Engineer: How does a binder grip a surface where aromatic and aliphatic side chains lie among lysines and asparagines? That is the problem on this bacterial type II toxin-antitoxin RelE/ParE family toxin.

The target is: MAYKIEWDIRAYRELKEINNKDAVRILNAVNKLYKQPYVSGEPLEGKFKGKYRMRVGDYRVIYWVKEDEKTVYIISVGHRKDIYR

The starting nanobody is: QVQLVESGGGLVQAGDSLRLACAASGITVSRSTIGWFRQAPGKEREYIARIIWFLDITYYADSVKGRYTISRDNAKNTAYLQMNSLKPEDTANYYCAAYRGPYVGDDEDFYDYWGQGTQVTVSS

A model of the two together, with the target as the first chain:
């Protein structure tokens, strides 16, 4: 059973600031979450429990898997040096 | 309530051009991925073009590449498919579809909203 992919407005804005070649690479990786949300990312701990981090080259995608709704929420997208600002 | 309405289909001759429109309500085209599909009688639906609007990223299937162009009018919340150098093989029912977000794949199940289609018939 496939997951719905939803995007936070901030993640949209962050993706727009990324060059098109890298944005496509990130989107190809995010597409895989449609069927495999637990395979490509690592779970986060503590107060971020339930959230995942996926690497795409120098970029990081932070997402939330809401299993009861079969939905993956893309929270943020950013360069590894900028993701925690 | 989201609605997509295709228009601009008709009967044309080989070599002609035609522009289809996909008028959207209840969804903002500029924040969406708009896909174009077509289905000839007795065949599977074919994914032919898409635009991820806010990134200005387009895709065209090899069968239409160089002949079809997606454009848009944000004021009318409408996407267009310009079809040039039409061939009898382009005869099909044409559909637009929308997904609220960026999507780079070709899986039609990913698109949440669909128009009812507009028929394009290209005679020899």
């Amino acid at each position: 059973m496939a997951y719905k992919i939803e995007w936070d407005i901030r993640a949209y804005r962050e993706l727009k600031e990324i060059n098109n070649k890298d944005a496509v690479r990130i989107l190809n990786a995010v597409n895989k979450l449609y069927k495999q949300p637990y395979v490509s990312g690592e779970p986060l701990e503590g107060k971020f429990k339930g959230k995942y981090r996926m690497r795409v080259g120098d970029y990081r995608v932070i997402y939330w898997v809401k299993e009861d709704e079969k939905t993956v929420y893309i929270i943020s997208v950013g360069h590894r040096k900028d993701i925690y600002r | 309530q989201v609605q997509l309405v295709e228009s601009g289909g008709g009967l044309v001759q080989a070599g002609d051009s035609l522009r289809l429109a996909c008028a959207a309500s209840g969804i903002t085209v500029s924040r969406s991925t708009i896909g174009w599909f077509r289905q000839a009688p007795g065949k599977e639906r074919e994914y032919i073009a898409r635009i991820i609007w806010f990134l200005d990223i387009t895709y065209y299937a090899d069968s239409v590449k160089g002949r079809y162009t997606i454009s848009r009018d944000n004021a009318k919340n409408t996407a267009y498919l310009q079809m040039n150098s039409l061939k009898p093989e382009d005869t099909a029912n044409y559909y637009c579809a929308a997904y609220r977000g960026p999507y780079v794949g070709d899986d039609e199940d990913f698109y949440d909203y669909w128009g009812q289609g507009t028929q394009v018939t290209v005679s020899s």

Analyst: Every structure and outcome here is a model's prediction, with no binding measured. Numbering is sequential along each chain, not by an antibody scheme.

Engineer: Do D107→R and F110→V, in the binder's CDR3, reduce affinity?

Analyst: No, predicted affinity rises greatly, and this candidate becomes the current lead. Position 107 only grazes target Y34 either way. The smaller valine keeps phenylalanine's contact with target Y34 but loses I5, while binder V104 gains a backbone hydrogen bond to target N31. The loop may settle better, though neither mutation can take sole credit.

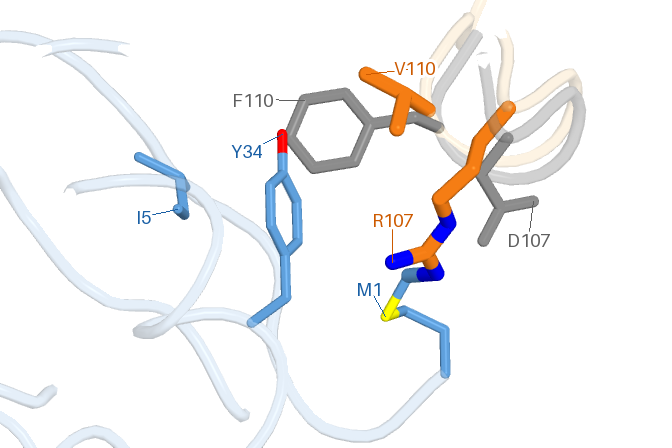
D107→R and F110→V near target I5 and Y34, with old side chains gray, new ones orange and target residues blue. Only one of the repeated predictions is pictured each time, with dashes for its possible hydrogen bonds; the text counts only contacts that most of the models share.

Engineer: What is expected of G101→M with P102→Y, also in CDR3?

Analyst: Binding is likely much impaired. Binder P102 nestles against target W7, Y12, L15 and L27, with G101 skimming the first two. The candidate has no reliable placement, perhaps because this hydrophobic patch cannot accommodate the added bulk.

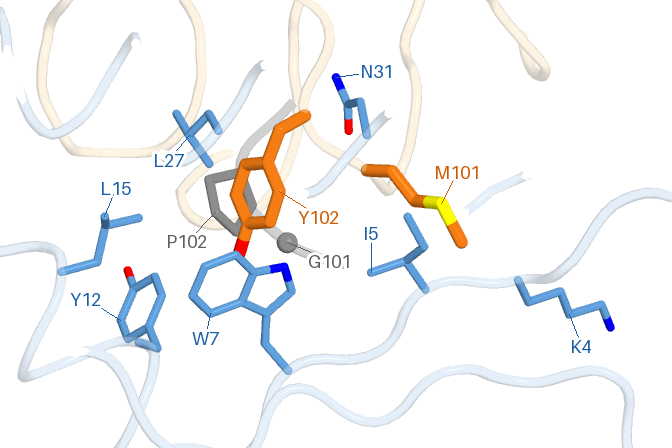
G101→M and P102→Y near target W7, Y12, L15 and L27.

Engineer: Where does Y99→W with V110→S land against the current lead?

Analyst: Far below it in predicted binding, with no dependable pose. In CDR3, Y99 hydrogen-bonds to target W7 and the I5 backbone, and V110 rests on target Y34. Tryptophan may fit poorly, while serine offers less nonpolar surface.

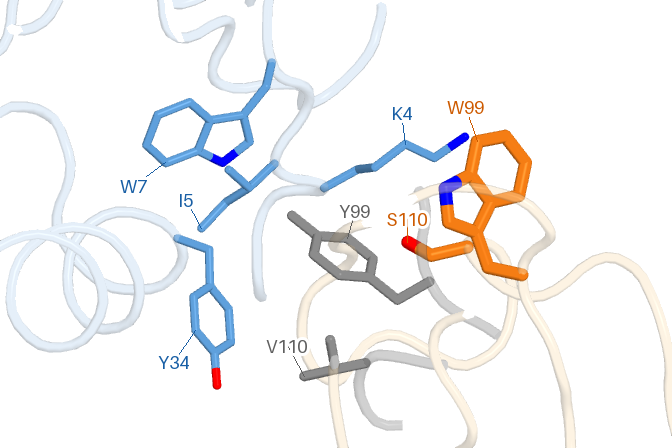
Y99→W and V110→S near target I5, W7 and Y34.

Engineer: What are Y99→D and P102→E likely to do?

Analyst: Sharply diminish predicted binding. The model cannot place this candidate confidently. Both original residues meet target W7, and burying carboxylates in that largely nonpolar area would probably be costly.

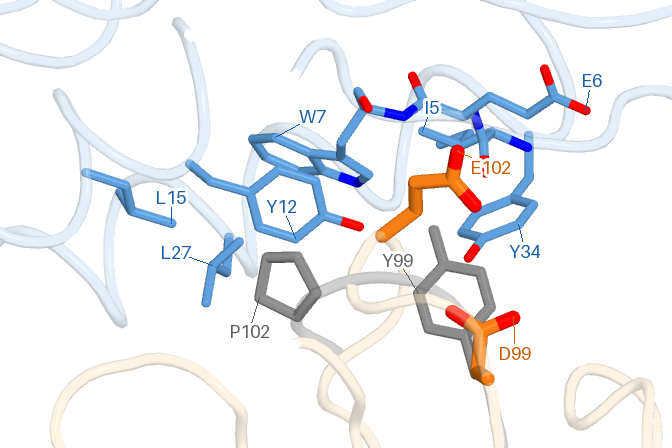
Y99→D and P102→E, overlaid on the earlier pose, near target I5, W7 and L27.

Engineer: Is F54→A with P102→I deleterious?

Analyst: Yes, severely so in the prediction, which leaves the pose uncertain. F54, in CDR2, lies against target Y12, L15 and K16. Alanine removes that ring, and isoleucine lacks the backbone constraint that may seat proline by target W7.

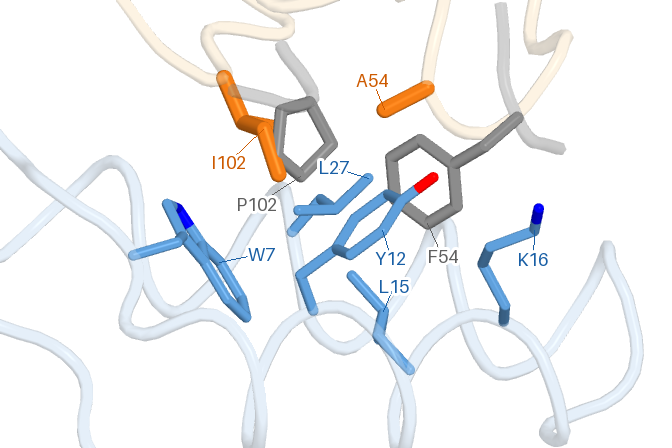
F54→A and P102→I near target W7, Y12, L15 and K16.

Engineer: Can you tell me whether R107→F and D109→I damage the interface?

Analyst: Yes, modelled binding suffers greatly, and no convincing pose emerges. Binder R107 only brushes target Y34, and its CDR3 neighbour D109 has no consistent partner, so the contacts do not explain it.

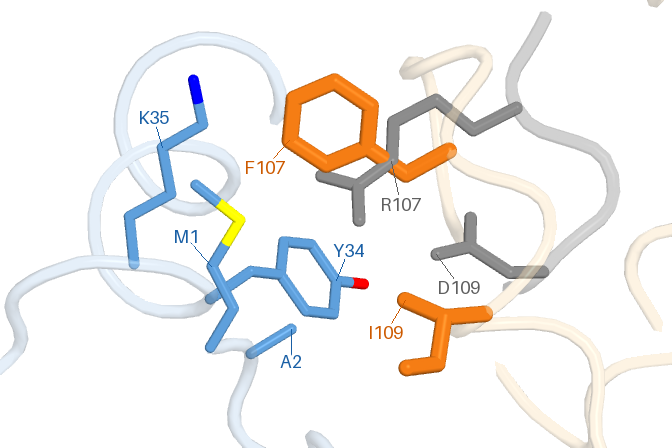
R107→F and D109→I near target Y34 and K35.

Engineer: Do R31→Y, in CDR1, and V110→Y reduce affinity?

Analyst: Yes, predicted affinity falls. Binder Y31 still touches target I9 and Y12 but loses arginine's backbone hydrogen bond to Y12. Binder Y110 trades packing against target Y34 for a backbone hydrogen bond to K4. The bonds from binder Y99 to target W7 and binder V104 to target N31 also disappear, suggesting CDR3 shifts.

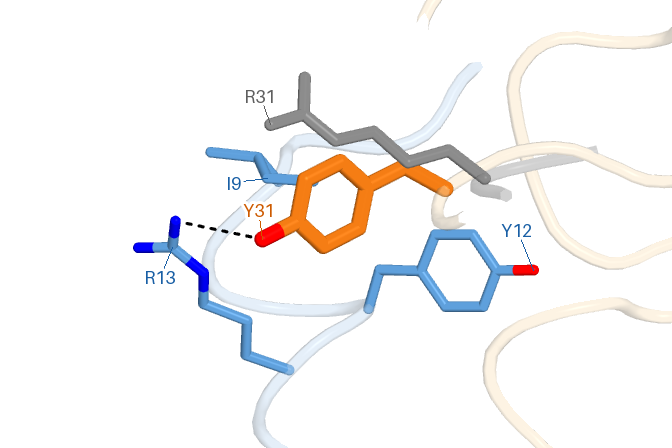
R31→Y near target I9, Y12 and R13.

Engineer: Give me the expected outcome of Y103→D with D109→S.

Analyst: Likely far weaker binding than the current lead, with no trustworthy placement. Y103, in CDR3, leans on target N31, and a short, charged aspartate may be a poor substitute for its broad ring. The serine's share is unclear.

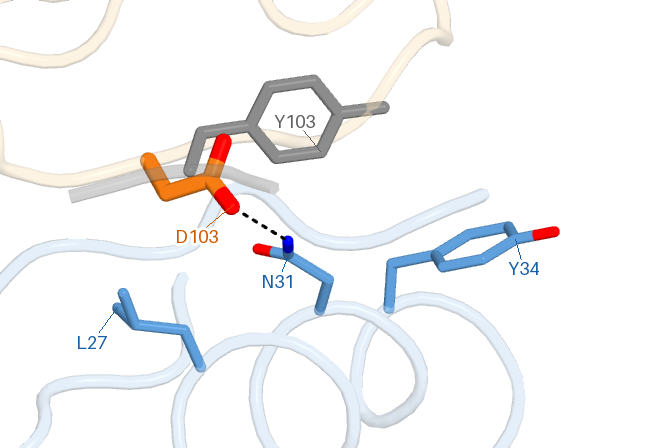
Y103→D near target L27, N31 and Y34.

Engineer: Where does the candidate with F54→Y, G101→S and D109→Y land?

Analyst: Far below the current lead, as modelled, and its pose is unresolved. It adds a hydroxyl to the ring that meets target Y12, L15 and K16, a side chain near target W7, and bulk at a position without steady contacts. Crowding or altered loop shape could be responsible.

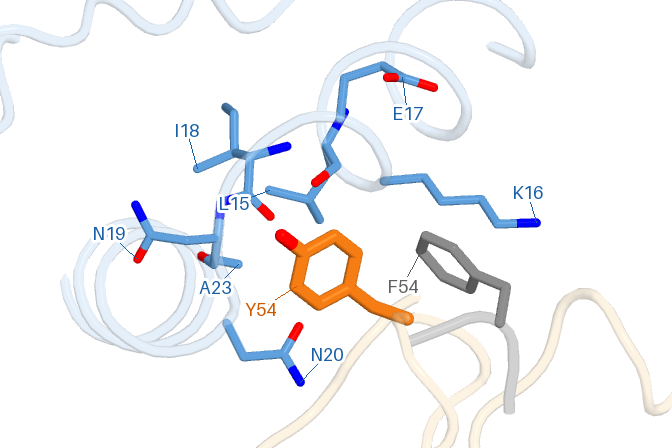
F54→Y, overlaid on the earlier pose, near target L15, K16 and N20.

Engineer: What are L55→F and I57→L, in CDR2, likely to do?

Analyst: Greatly diminish predicted binding. Position 55 still meets target L15 and K16, while 57 keeps target N20 but loses V24. Binder V104 also loses its backbone hydrogen bond to target N31. Both replacements remain hydrophobic, so shape may matter, though these modest changes hardly explain so large a drop.

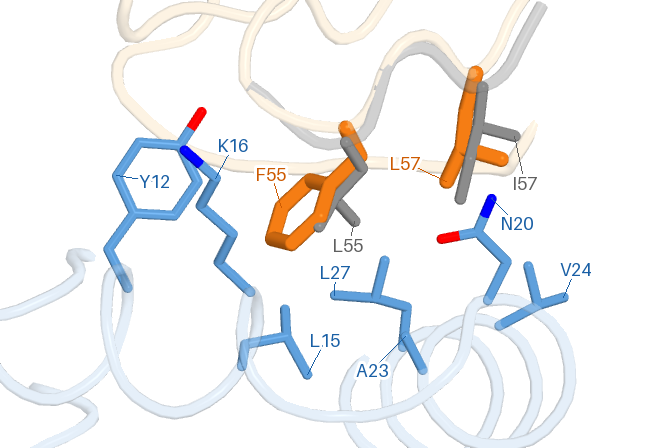
L55→F and I57→L near target L15, K16, N20 and V24.

Engineer: Is Y99→R with G101→S deleterious?

Analyst: Yes, strongly, according to the model, which finds no reliable pose. A flexible cation replaces the ring beside target I5 and W7, and serine may restrict a turn that glycine permits.

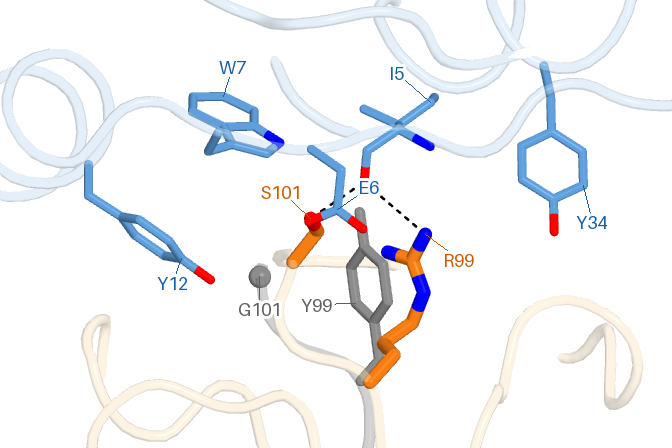
Y99→R and G101→S near target I5, W7 and Y12.

Engineer: Can you say whether F54→L, R100→F and R107→L damage the interface?

Analyst: Yes, binding is expected to suffer. Binder L54 retains target Y12 and K16 but loses L15. In CDR3, position 100 gives up its backbone hydrogen bond to target Y12, and 107 its light touch on target Y34. Binder V104's bond to target N31 goes too, so the new hydrophobic groups apparently bring no compensation.

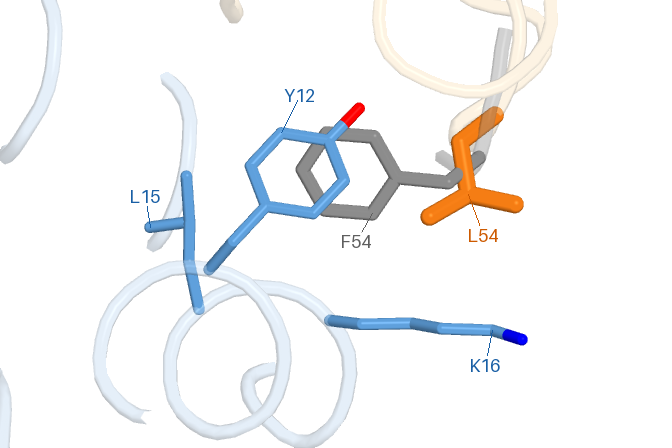
F54→L near target Y12, L15 and K16.

Engineer: Do P102→D and V104→I reduce affinity?

Analyst: Yes, computed affinity drops steeply, and the placement is uncertain. Isoleucine only modestly enlarges the valine lying against target L27 and N28. Aspartate seems the likelier cause, bringing charge to the patch around target W7 and L15.

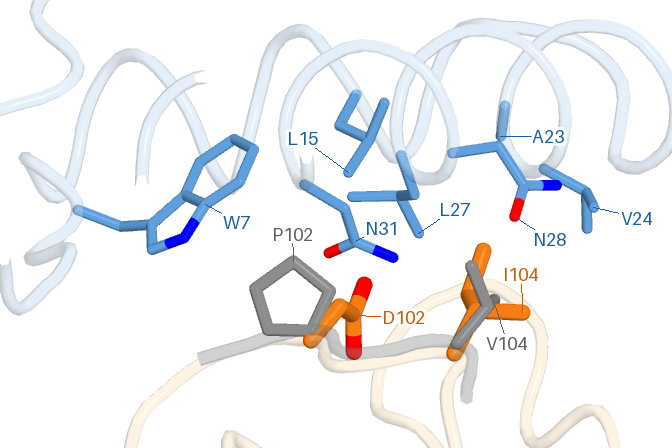
P102→D and V104→I, overlaid on the earlier pose, near target W7, L15, L27 and N28.

Engineer: What is the expected outcome of R31→M, Y99→F and V104→Y?

Analyst: Predicted binding improves, making this the current lead. Binder Y104 keeps valine's contacts with target L27, N28 and N31 and also reaches V24. Binder F99 gives up tyrosine's hydrogen bonds and packs against target W7. Binder M31 stays on target I9 and Y12 without the backbone bond. Elsewhere, binder F54 gains target R13, and binder I57 loses target V24. Better packing may outweigh the lost bonds, but the mutations' contributions cannot be separated.

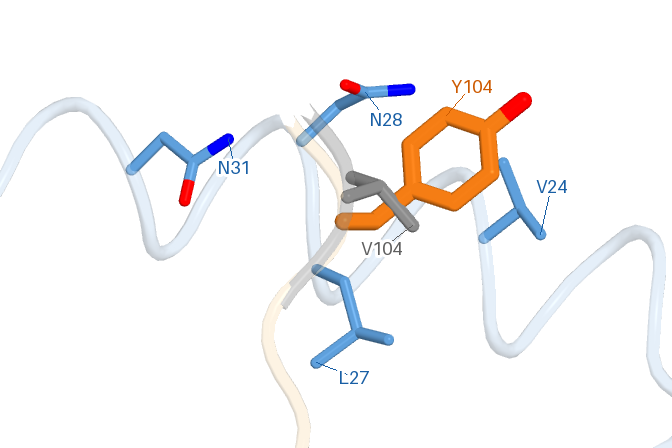
V104→Y near target V24, L27, N28 and N31.

Engineer: Where do F99→A, P102→L and Y104→V land?

Analyst: Far below the current lead in predicted binding, without a credible pose. They remove the ring on target W7, the proline beside it and the reach to target V24. Valine served at 104 in earlier leads, so the other two mutations are more suspect.

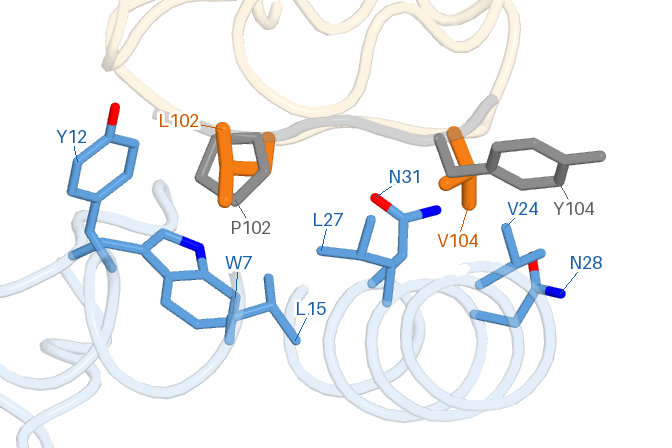
P102→L and Y104→V near target W7, L15, V24 and L27.

Engineer: What are F54→M and R107→W likely to do?

Analyst: Enhance predicted binding, so both are kept. In the current lead, binder R107 sits near target K35, positive against positive. Tryptophan removes that pairing and lies against target Y34 and K35. Binder M54 keeps target Y12 and K16 but loses R13. Less repulsion and more packing at 107 plausibly explain the gain, though that mutation is not isolated.

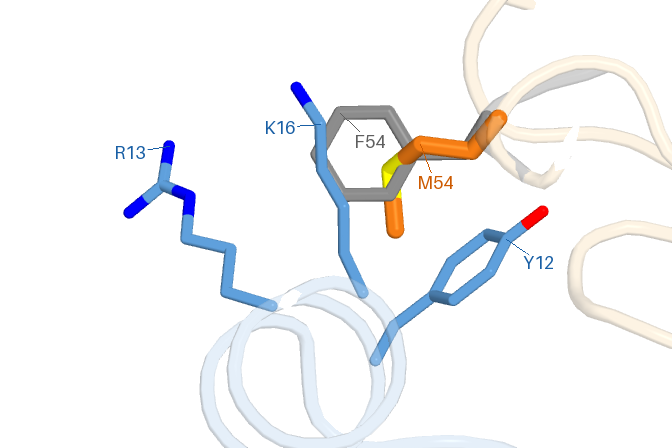
F54→M near target Y12, R13 and K16.

Engineer: Which design is best overall?

Analyst: The one carrying R31→M, F54→M, Y99→F, V104→Y, D107→W and F110→V. It is predicted to bind far better than the start, with a confidently modelled interface.

Its sequence is: QVQLVESGGGLVQAGDSLRLACAASGITVSMSTIGWFRQAPGKEREYIARIIWMLDITYYADSVKGRYTISRDNAKNTAYLQMNSLKPEDTANYYCAAFRGPYYGDWEDVYDYWGQGTQVTVSS

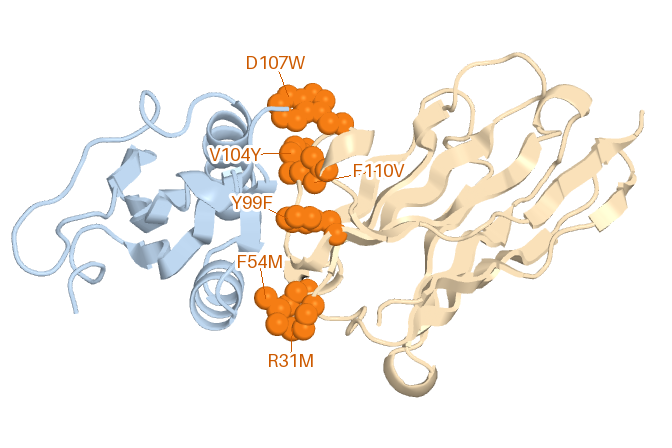
The final complex, with the target pale blue, the binder pale orange and side chains that differ from the start as orange spheres.

Engineer: What does this target want from a binder?

Analyst: The predictions favor a compact CDR3 centre flanked by aromatics. Binder P102 sits on target W7, Y12, L15 and L27, with glycine preceding it. Binder F99 meets target W7, binder Y103 and Y104 cover the target helix from V24 to Y34, and binder W107 and the small V110 gather around target Y34. In the other loops, medium-sized hydrophobic side chains suit: M31 on target I9, and M54, L55 and I57 along target Y12 to N20.

They also favor preserving the backbone hydrogen bond from binder 104 to target N31. They disfavor replacing binder G101 or P102, putting charge at 99, 102 or 103, and possibly leaving a cation beside target K35. Hydrophobicity alone does not appear sufficient, and because every candidate combines mutations, each single-position preference remains an inference.